A binder to this site on polynucleotide kinase has to handle greasy and charged side chains at close quarters. The surface is mostly helical, with leucine, methionine and tyrosine lying among glutamates and lysines. Covering nonpolar groups is generally favorable, whereas covering a charge means stripping away its water, a cost that a new partner may or may not repay.

Target sequence: MEFLPDKFVVAVDFDGTITEEKAMSHKMTLRPDCKEVLTWLANRKDVVLVLWTCRTAESLYEAMKFLKQNDMLDLFAAVNDQLPEVKKKYHPKVARKVGADIYIDDRNLYMSTVDWKDIQKVLQKTFAKRMIQI

Starting binder, a nanobody of 119 residues: QVQLVESGGGLVQAGGSLRLSCAASGSIGSINEMGWYRQAPGKQRELVAAITNRGKTDYADSVKGRFTISRDNAKNTVYLQMNSLKPGDTAVYYCNLEMLYNDRLYDYWGQGTQVTVSS

This is the structural model for those sequences.
């Protein structure tokens, strides 16, 4: 089910997914190829990224500062929130779960390792299937 | 809506000292970082020093041991004590406040104050 009629929404976790450290660490190491692949996603006209992290308060500030310092913060249209268009579509009953067509998280059942080049290949196939659905 | 008021810049001889102040007013979130950036003509703006609301500091390598940042959270005011000034410290110094509000990151900048260090 599409959350938006003209956008593919991708929710992305932070710890262990964007970064190598799985805990909410003050040390944050960007995973290989993560910036390249997320930039590729965000540059598509039909894709919107949402950051969905367990970090709050000062811990969230540190993560967002890290993303800003890596020129990655602006890739995300929302942080721990529904997109405005999703809020409008489901108002007044908007769920707490961030609505997305796909969720990229190191804790996904079928993700044994986080390899951003492999993620890109899977998404390329997913996008090819959507174009065939005319 | 946040306003930053800078003071303390000016002309000083090499080896001298200056103290910069920046007072923040308005709706300031409790999770924030204040600091100073500088920009010399023809160069990009660079971090000089920053301090979080909890007192964690960060300094550019070029100023370590010479500059000290501090803040008064009750006044939302940040101070930069600049000792052993060198001609290479000549720049416009900008106060910055970065804060988290409703899971969004906001930046505010002062208008800048000139620091000129003569030989």
């Amino acid at each position: 089910m599409e959350f938006l009629p003209d956008k593919f929404v991708v929710a992305v976790d932070f710890d262990g997914t964007i970064t190598e450290e799985k805990a909410m660490s003050h040390k944050m190491t960007l995973r290989p190829d993560c910036k390249e692949v997320l930039t590729w996603l965000a540059n598509r006209k039909d894709v919107v990224l949402v950051l969905w992290t367990c970090r709050t308060a000062e811990s969230l500030y540190e993560a967002m500062k890290f993303l800003k310092q890596n020129d990655m913060l602006d890739l995300f249209a929302a942080v721990n929130d529904q997109l405005p268009e999703v809020k409008k579509k489901y108002h007044p009953k908007v769920a707490r779960k961030v609505g997305a067509d796909i969720y990229i998280d190191d804790r996904n059942l079928y993700m044994s390792t986080v390899d951003w080049k492999d993620i890109q290949k899977v998404l390329q196939k997913t996008f090819a299937k959507r174009m065939i659905q005319i | 809506q946040v306003q930053l008021v800078e003071s303390g810049g000016g002309l000083v001889q090499a080896g001298g000292s200056l103290r910069l102040s920046c007072a923040a007013s308005g709706s300031i979130g409790s999770i924030n970082e204040m600091g100073w950036y500088r920009q010399a003509p023809g160069k990009q703006r660079e971090l000089v020093a920053a301090i979080t609301n909890r007192g964690k500091t960060d300094y550019a390598d070029s100023v370590k041991g010479r500059f000290t940042i501090s803040r008064d959270n009750a006044k939302n005011t940040v101070y930069l004590q600049m000792n052993s000034l060198k001609p290479g410290d000549t720049a416009v110094y900008y106060c910055n406040l970065e804060m988290l509000y409703n899971d969004r990151l906001y930046d505010y900048w002062g208008q800048g104050t000139q620091v000129t260090v003569s030989s």

Residues are numbered sequentially along each chain, not by an antibody scheme. All structures and outcomes here come from computer models, and none has been checked by experiment.

At the start, the binder's CDR3 loop lays Leu100 and Leu105 against a patch that includes the target's Tyr61 and Met64, while Ile31 of CDR1 meets Tyr61 and its neighbors. Around them, the binder's Glu33, Arg54, Glu98 and Asp107 form salt bridges. Each variant carries one swap and is compared with the incumbent, the best design up to that point.

## Glycine at 107

The D107G swap in CDR3 is predicted to destabilize the complex. The binder's Asp107 forms a salt bridge with the target's Lys68, whereas glycine, with no side chain, makes no lasting contact. CDR1 changes too: Ile31 leaves the target's Ala57, Glu58 and Tyr61, while the binder's Asn32 and Glu33 pick up contacts. The cost could come from the lost bridge, a more flexible loop or this rearrangement.

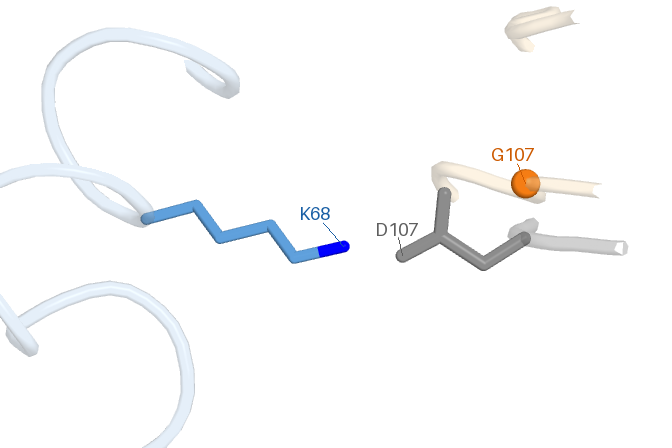
D107G near the target's Lys68, with the old side chain in gray, the new residue in orange and target residues in blue. Only one of the repeated predictions is pictured each time, with dashes for its possible hydrogen bonds; the text follows the consensus of the predictions, so the two can differ.

## Serine at 100

With L100S, the model predicts a strongly destabilized complex. The binder's Leu100 rests on the target's Ala57, Leu60, Tyr61 and Met64, a largely nonpolar patch. Serine is probably too small and polar to cover it, though the variant has no reliable binding pose in which to check.

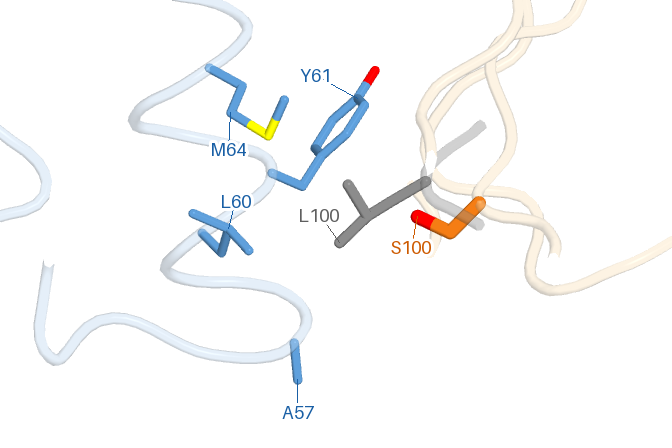
L100S laid onto the incumbent's pose, beside the target's Ala57, Leu60, Tyr61 and Met64.

## Histidine at 100

L100H is also predicted to destabilize the complex severely. Histidine offers more bulk than serine, but its flat ring carries polar nitrogens that need hydrogen-bond partners. Again the model cannot place the binder with confidence, which suggests that size alone does not replace leucine on this patch.

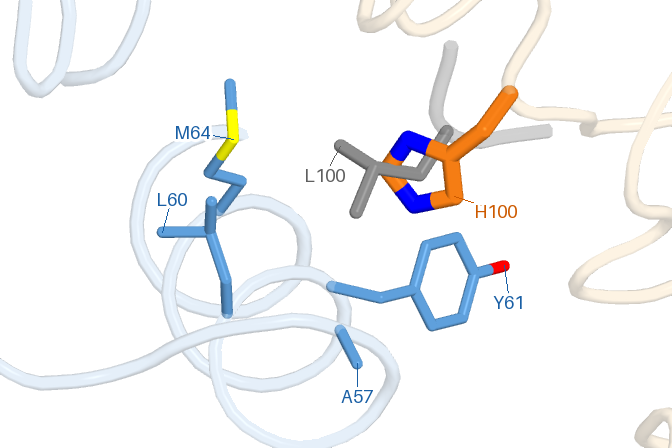
L100H superimposed on the incumbent's pose, with the target's Ala57, Leu60, Tyr61 and Met64.

## Tyrosine at 104

Predicted stability falls with R104Y in CDR3. The binder's Arg104 only grazes the target's Met64, yet with tyrosine the pose becomes uncertain. So faint a contact does not explain the result.

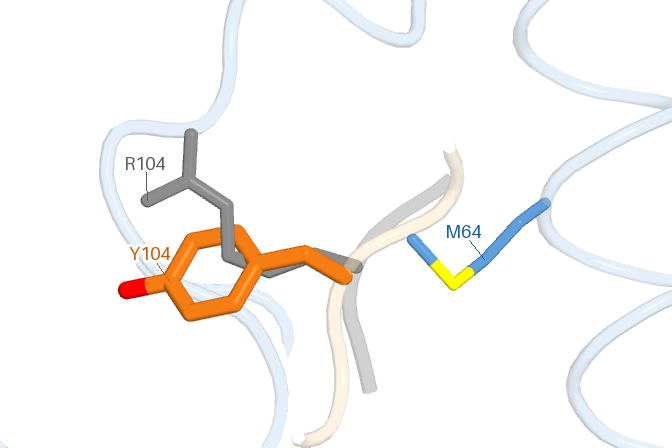
R104Y overlaid on the incumbent's pose, near the target's Met64.

## Methionine at 98

The E98M swap in CDR3 is predicted to stabilize the complex, and this variant becomes the incumbent. The binder's Glu98 packs against the target's Tyr61, hydrogen-bonds to it, and forms salt bridges with Lys65 and Lys68. Methionine gives up those polar bonds and simply lies against Tyr61 and Lys68.

Lysine has a long hydrocarbon stem beneath its charged tip, so it can be a packing partner too. A flexible, nonpolar side chain plausibly exploits that stem and the tyrosine ring without the cost of dehydrating a carboxylate.

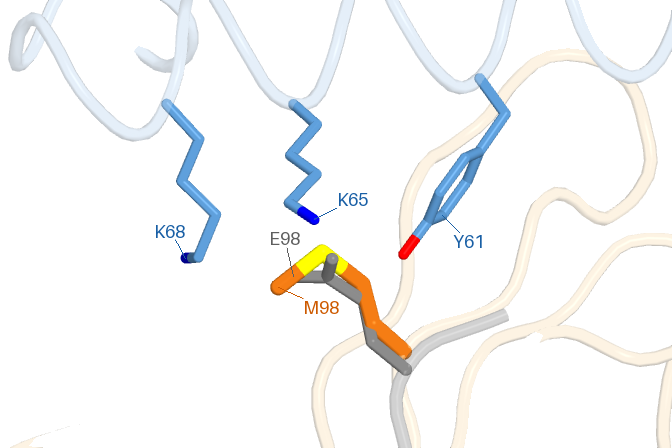
E98M among the target's Tyr61, Lys65 and Lys68.

## Serine at 104

Made on the new incumbent, R104S is predicted to destabilize the complex greatly. Arg104 still does little more than brush the target's Met64, and the serine variant has no dependable pose. Since both an aromatic and a small replacement fare poorly, arginine may contribute through loop shape or overall charge, but its contacts leave the question open.

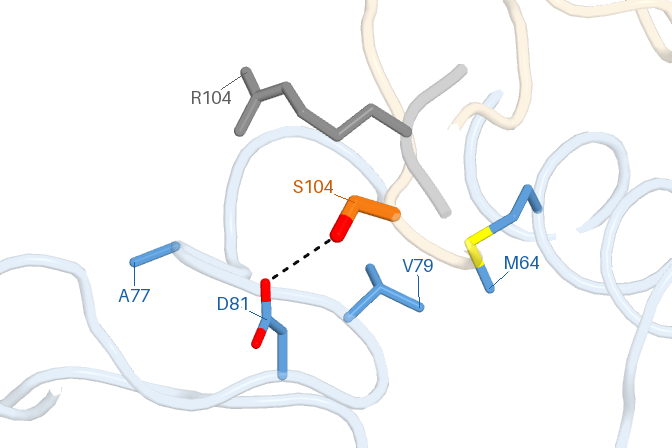
R104S with the target's Met64, Ala77, Val79 and Asp81.

## Alanine at 105

A large predicted destabilization follows L105A. The binder's Leu105 spans the target's Tyr61, Met64, Lys68 and Leu73. With alanine the whole binder shifts, and this residue now touches Met64 and Val79, making a backbone-to-backbone hydrogen bond with the latter.

The binder's Tyr37, Asn96 and Met98 find new contacts, while its Arg54 loses a salt bridge to the target's Glu58 and its Asp103 leaves the target's Leu60. The gains apparently cannot replace a large nonpolar side chain that holds the loop in position.

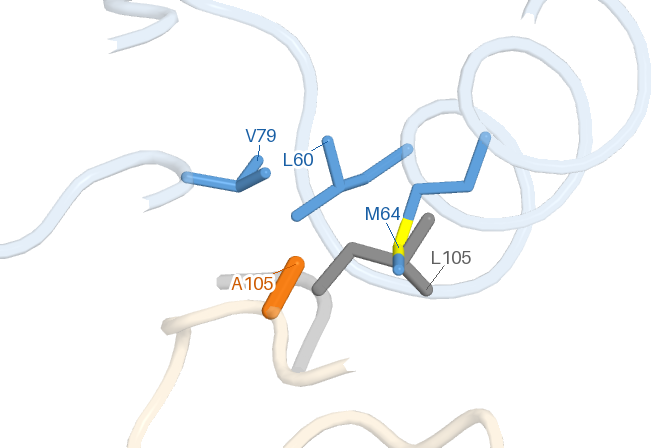
L105A with the old binder laid onto the new pose, beside the target's Leu60, Met64 and Val79.

## Tyrosine at 107

The model expects D107Y to destabilize the complex sharply. The binder's Asp107 both touches the target's Lys68 and pairs with its charge. Tyrosine removes that charge and adds a bulky ring, and no trustworthy pose emerges. Together with the glycine result, this hints that a small acidic residue suits the position.

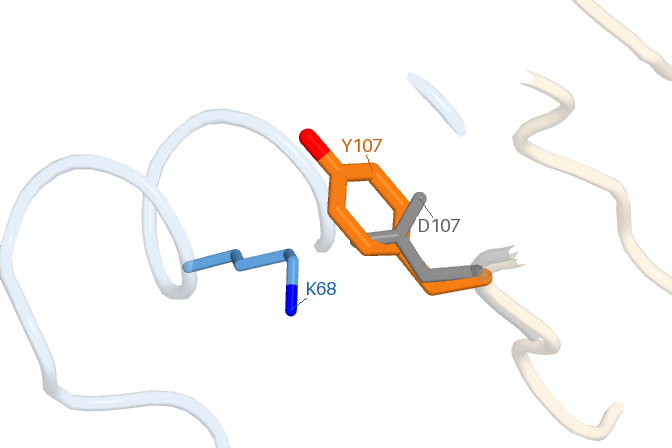
D107Y placed on the incumbent's pose, next to the target's Lys68.

## Phenylalanine at 31

In CDR1, I31F is predicted to destabilize the complex. Phenylalanine touches the same target residues as isoleucine: Ala57, Glu58 and Tyr61. The contacts therefore do not account for the loss, although a broad, rigid ring may fit less comfortably than a compact branched chain.

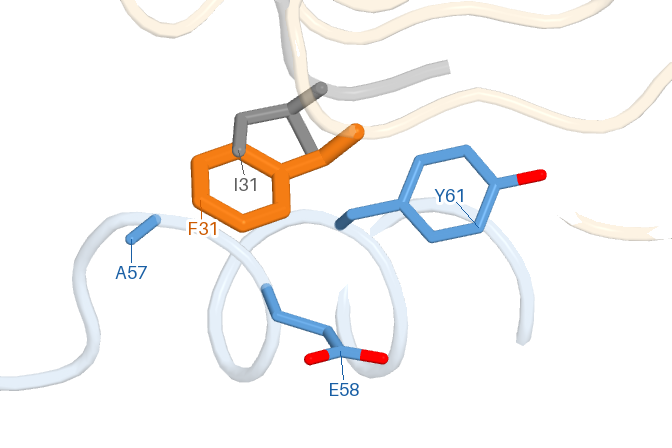
I31F against the target's Ala57, Glu58 and Tyr61.

## Asparagine at 103

The complex is predicted to be stabilized by D103N in CDR3, which joins E98M in the incumbent. The binder's Asp103 lies against the target's Leu60. Asparagine instead packs on Val79, in a target loop, and hydrogen-bonds to its backbone. The amide is nearly the same size as the carboxylate, but it can donate a hydrogen bond and is probably easier to accommodate beside nonpolar residues.

Meanwhile the target's Lys68 loses its contact with the binder's Leu105 and its salt bridge with Asp107. That bridge appears dispensable here, so it may not be the whole reason that the swaps at 107 fare poorly.

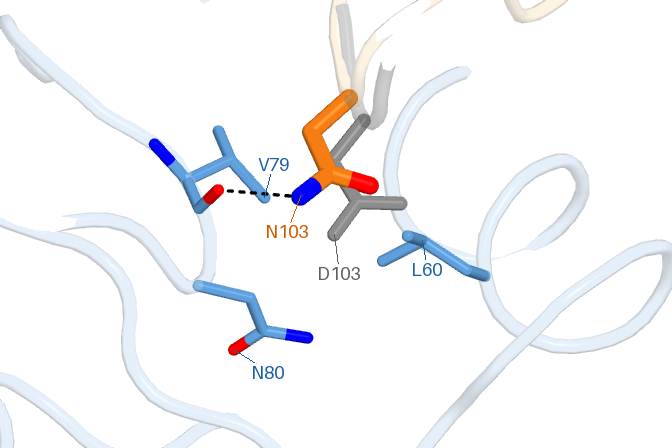
D103N near the target's Leu60, Val79 and Asn80.

## Serine at 31

I31S yields a complex that is predicted to be less stable. Isoleucine's packing against the target's Ala57, Glu58 and Tyr61 gives way to a hydrogen bond with the backbone of Glu58. The new bond seems to be worth less than the nonpolar cover it replaces.

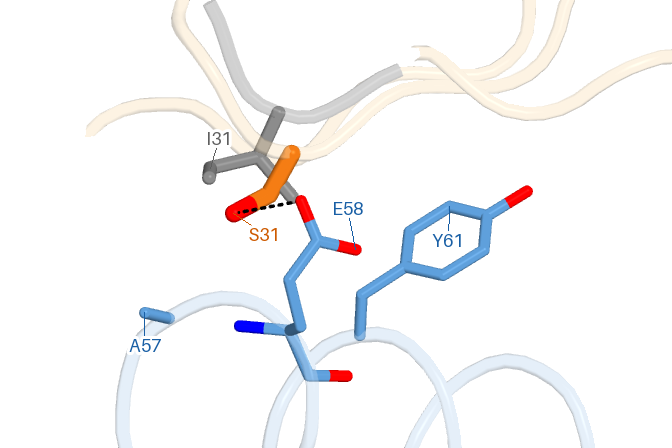
I31S beside the target's Ala57, Glu58 and Tyr61.

## Isoleucine at 105

L105I leaves the predicted stability essentially unchanged, so the incumbent keeps leucine. Both isomers pack against the target's Tyr61, Met64 and Leu73, and the salt bridge from the binder's Asp107 to the target's Lys68 returns without a clear net benefit. Set beside the alanine result, this suggests that nonpolar bulk matters more here than where the chain branches.

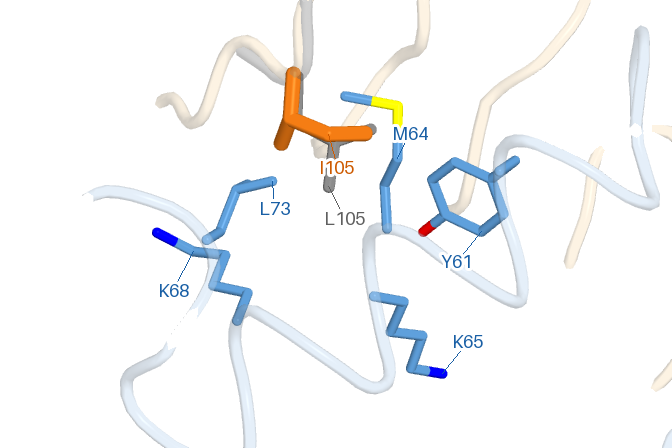
L105I among the target's Tyr61, Met64, Lys65, Lys68 and Leu73.

## Glutamate at 100

The L100E swap is predicted to destabilize the complex. Glutamate keeps leucine's contacts with the target's Tyr61 and Met64 but loses Ala57 and Leu60. Elsewhere, the binder's Leu105 regains the target's Lys68, and its Met98 slips off the target's Lys65. Glutamate's short hydrocarbon stem may do part of leucine's job, while its charged end is a poor match for the patch.

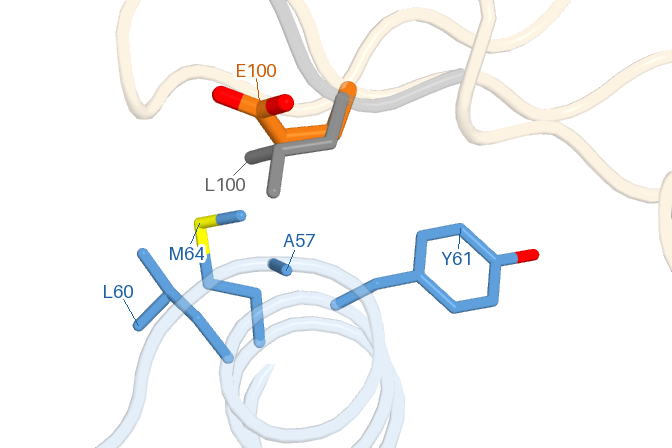
L100E facing the target's Ala57, Leu60, Tyr61 and Met64.

## Leucine at 31

Although it only exchanges one isomer for another, I31L is predicted to destabilize the complex. Leucine still reaches the target's Ala57 and Glu58 but misses Tyr61, and renewed contacts from the binder's Leu105 and Asp107 to the target's Lys68 do not compensate. Isoleucine branches at the beta carbon, next to the backbone, and leucine one carbon farther out, so shape may be what separates them.

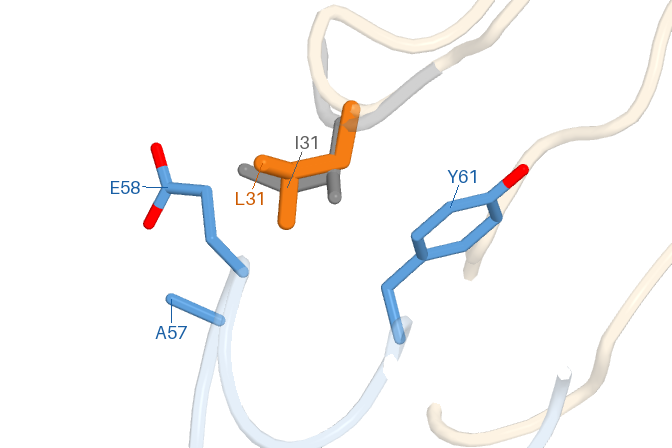
I31L with the target's Ala57, Glu58 and Tyr61.

## Tyrosine at 54

In CDR2, R54Y is predicted to stabilize the complex, and it is carried forward with E98M and D103N. The binder's Arg54 packs on the target's Glu58 and forms a salt bridge with it. Tyrosine keeps the packing and trades the bridge for a hydrogen bond to the target's Glu62. Exposed salt bridges often contribute little because water competes for both charges, so a ring that covers one glutamate while bonding to another may be the better arrangement.

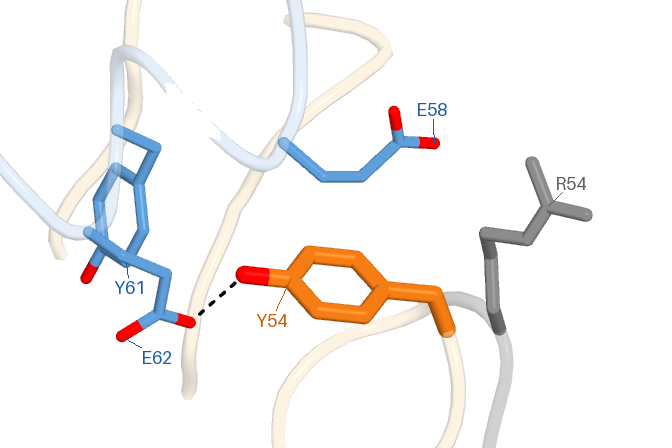
R54Y alongside the target's Glu58, Tyr61 and Glu62.

## Tryptophan at 100

A strong destabilization of the complex is predicted for L100W. Tryptophan retains the target's Leu60, Tyr61 and Met64, which leucine touches in this incumbent, and extends to Val79. However, the binder's Asn103 stops packing on Val79, and its Leu105 loses Met64 while gaining Lys68. The large ring appears to crowd its own neighbors, so one residue reaches farther at the expense of the loop's fit.

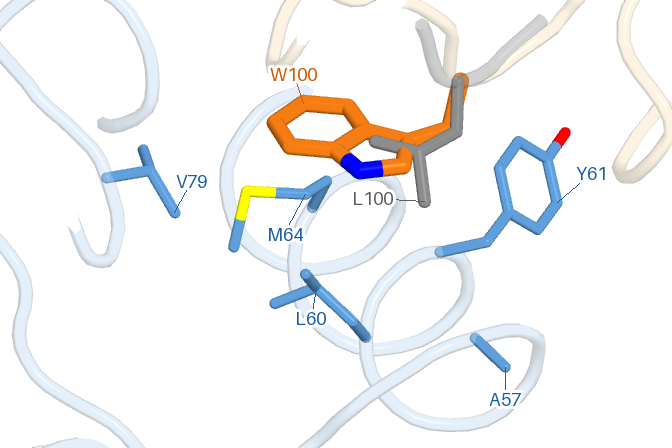
L100W against the target's Ala57, Leu60, Tyr61, Met64 and Val79.

## Glutamate at 98

M98E, which restores the starting residue, is predicted to destabilize the complex substantially. Methionine here packs on the target's Tyr61, Lys65 and Lys68. Glutamate recovers its hydrogen bond to Tyr61 and both salt bridges, but the binder's Ile31 loses all its packing as the adjacent Asn32 moves onto Tyr61. The preference for methionine thus holds in a second background, and may partly reflect how CDR1 sits.

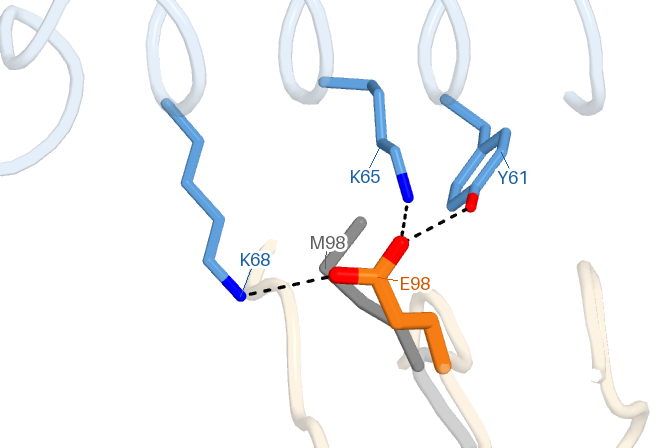
M98E with the target's Tyr61, Lys65 and Lys68.

## Valine at 31

With I31V, the complex is predicted to be about as stable as before, and the incumbent retains isoleucine. Valine is one carbon smaller but branches at the same point, and it still touches the target's Ala57, Glu58 and Tyr61. Since phenylalanine, serine and leucine all do worse, a compact, nonpolar, beta-branched side chain seems to fit best.

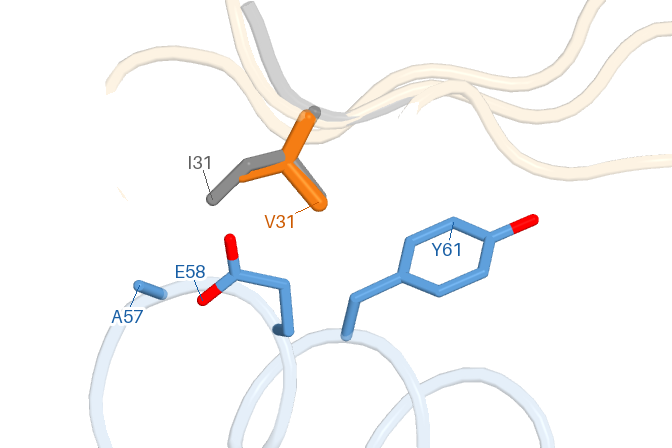
I31V next to the target's Ala57, Glu58 and Tyr61.

## The resulting design

The best design combines R54Y, E98M and D103N. Its interface is modelled with confidence, and its complex is predicted to be far more stable than the starting one.

Final sequence: QVQLVESGGGLVQAGGSLRLSCAASGSIGSINEMGWYRQAPGKQRELVAAITNYGKTDYADSVKGRFTISRDNAKNTVYLQMNSLKPGDTAVYYCNLMMLYNNRLYDYWGQGTQVTVSS

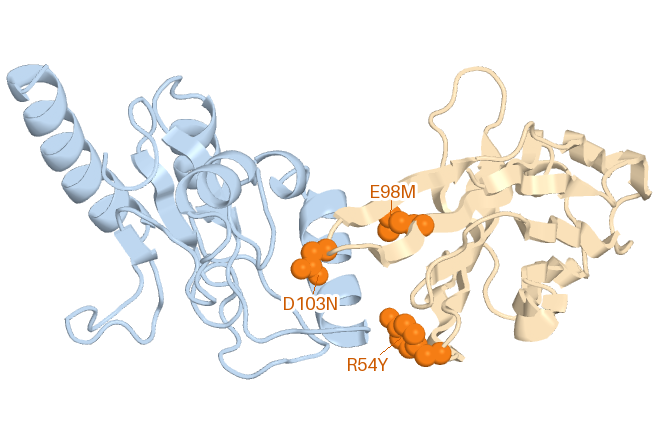
The whole final complex, with the target in pale blue, the binder in pale orange and the side chains changed by R54Y, E98M and D103N as orange spheres.

## What this target wants

The predictions favor a well-fitted nonpolar center around the target's Tyr61 and Met64. On the binder, that means leucine at 100, leucine or isoleucine at 105, methionine at 98 against the tyrosine and two lysines, and isoleucine or valine at 31.

At the edges they favor neutral hydrogen-bonding side chains: the binder's Tyr54 for the target's Glu58 and Glu62, and its Asn103 for the backbone of the target's Val79. Charge still has a place, since the binder's Glu33 and Lys56 pair with the target's Lys65 and Glu62 respectively, though no swap tests either. Arg104 and Asp107 are best kept despite having no firm target contact in the final model.

The predictions disfavor polar or oversized residues at 100, a small one at 105, glutamate at 98, and departures from the branched shape at 31. They also argue against keeping a residue merely because it forms a salt bridge, as each favorable swap replaces a charged side chain with a neutral one suited to its surroundings.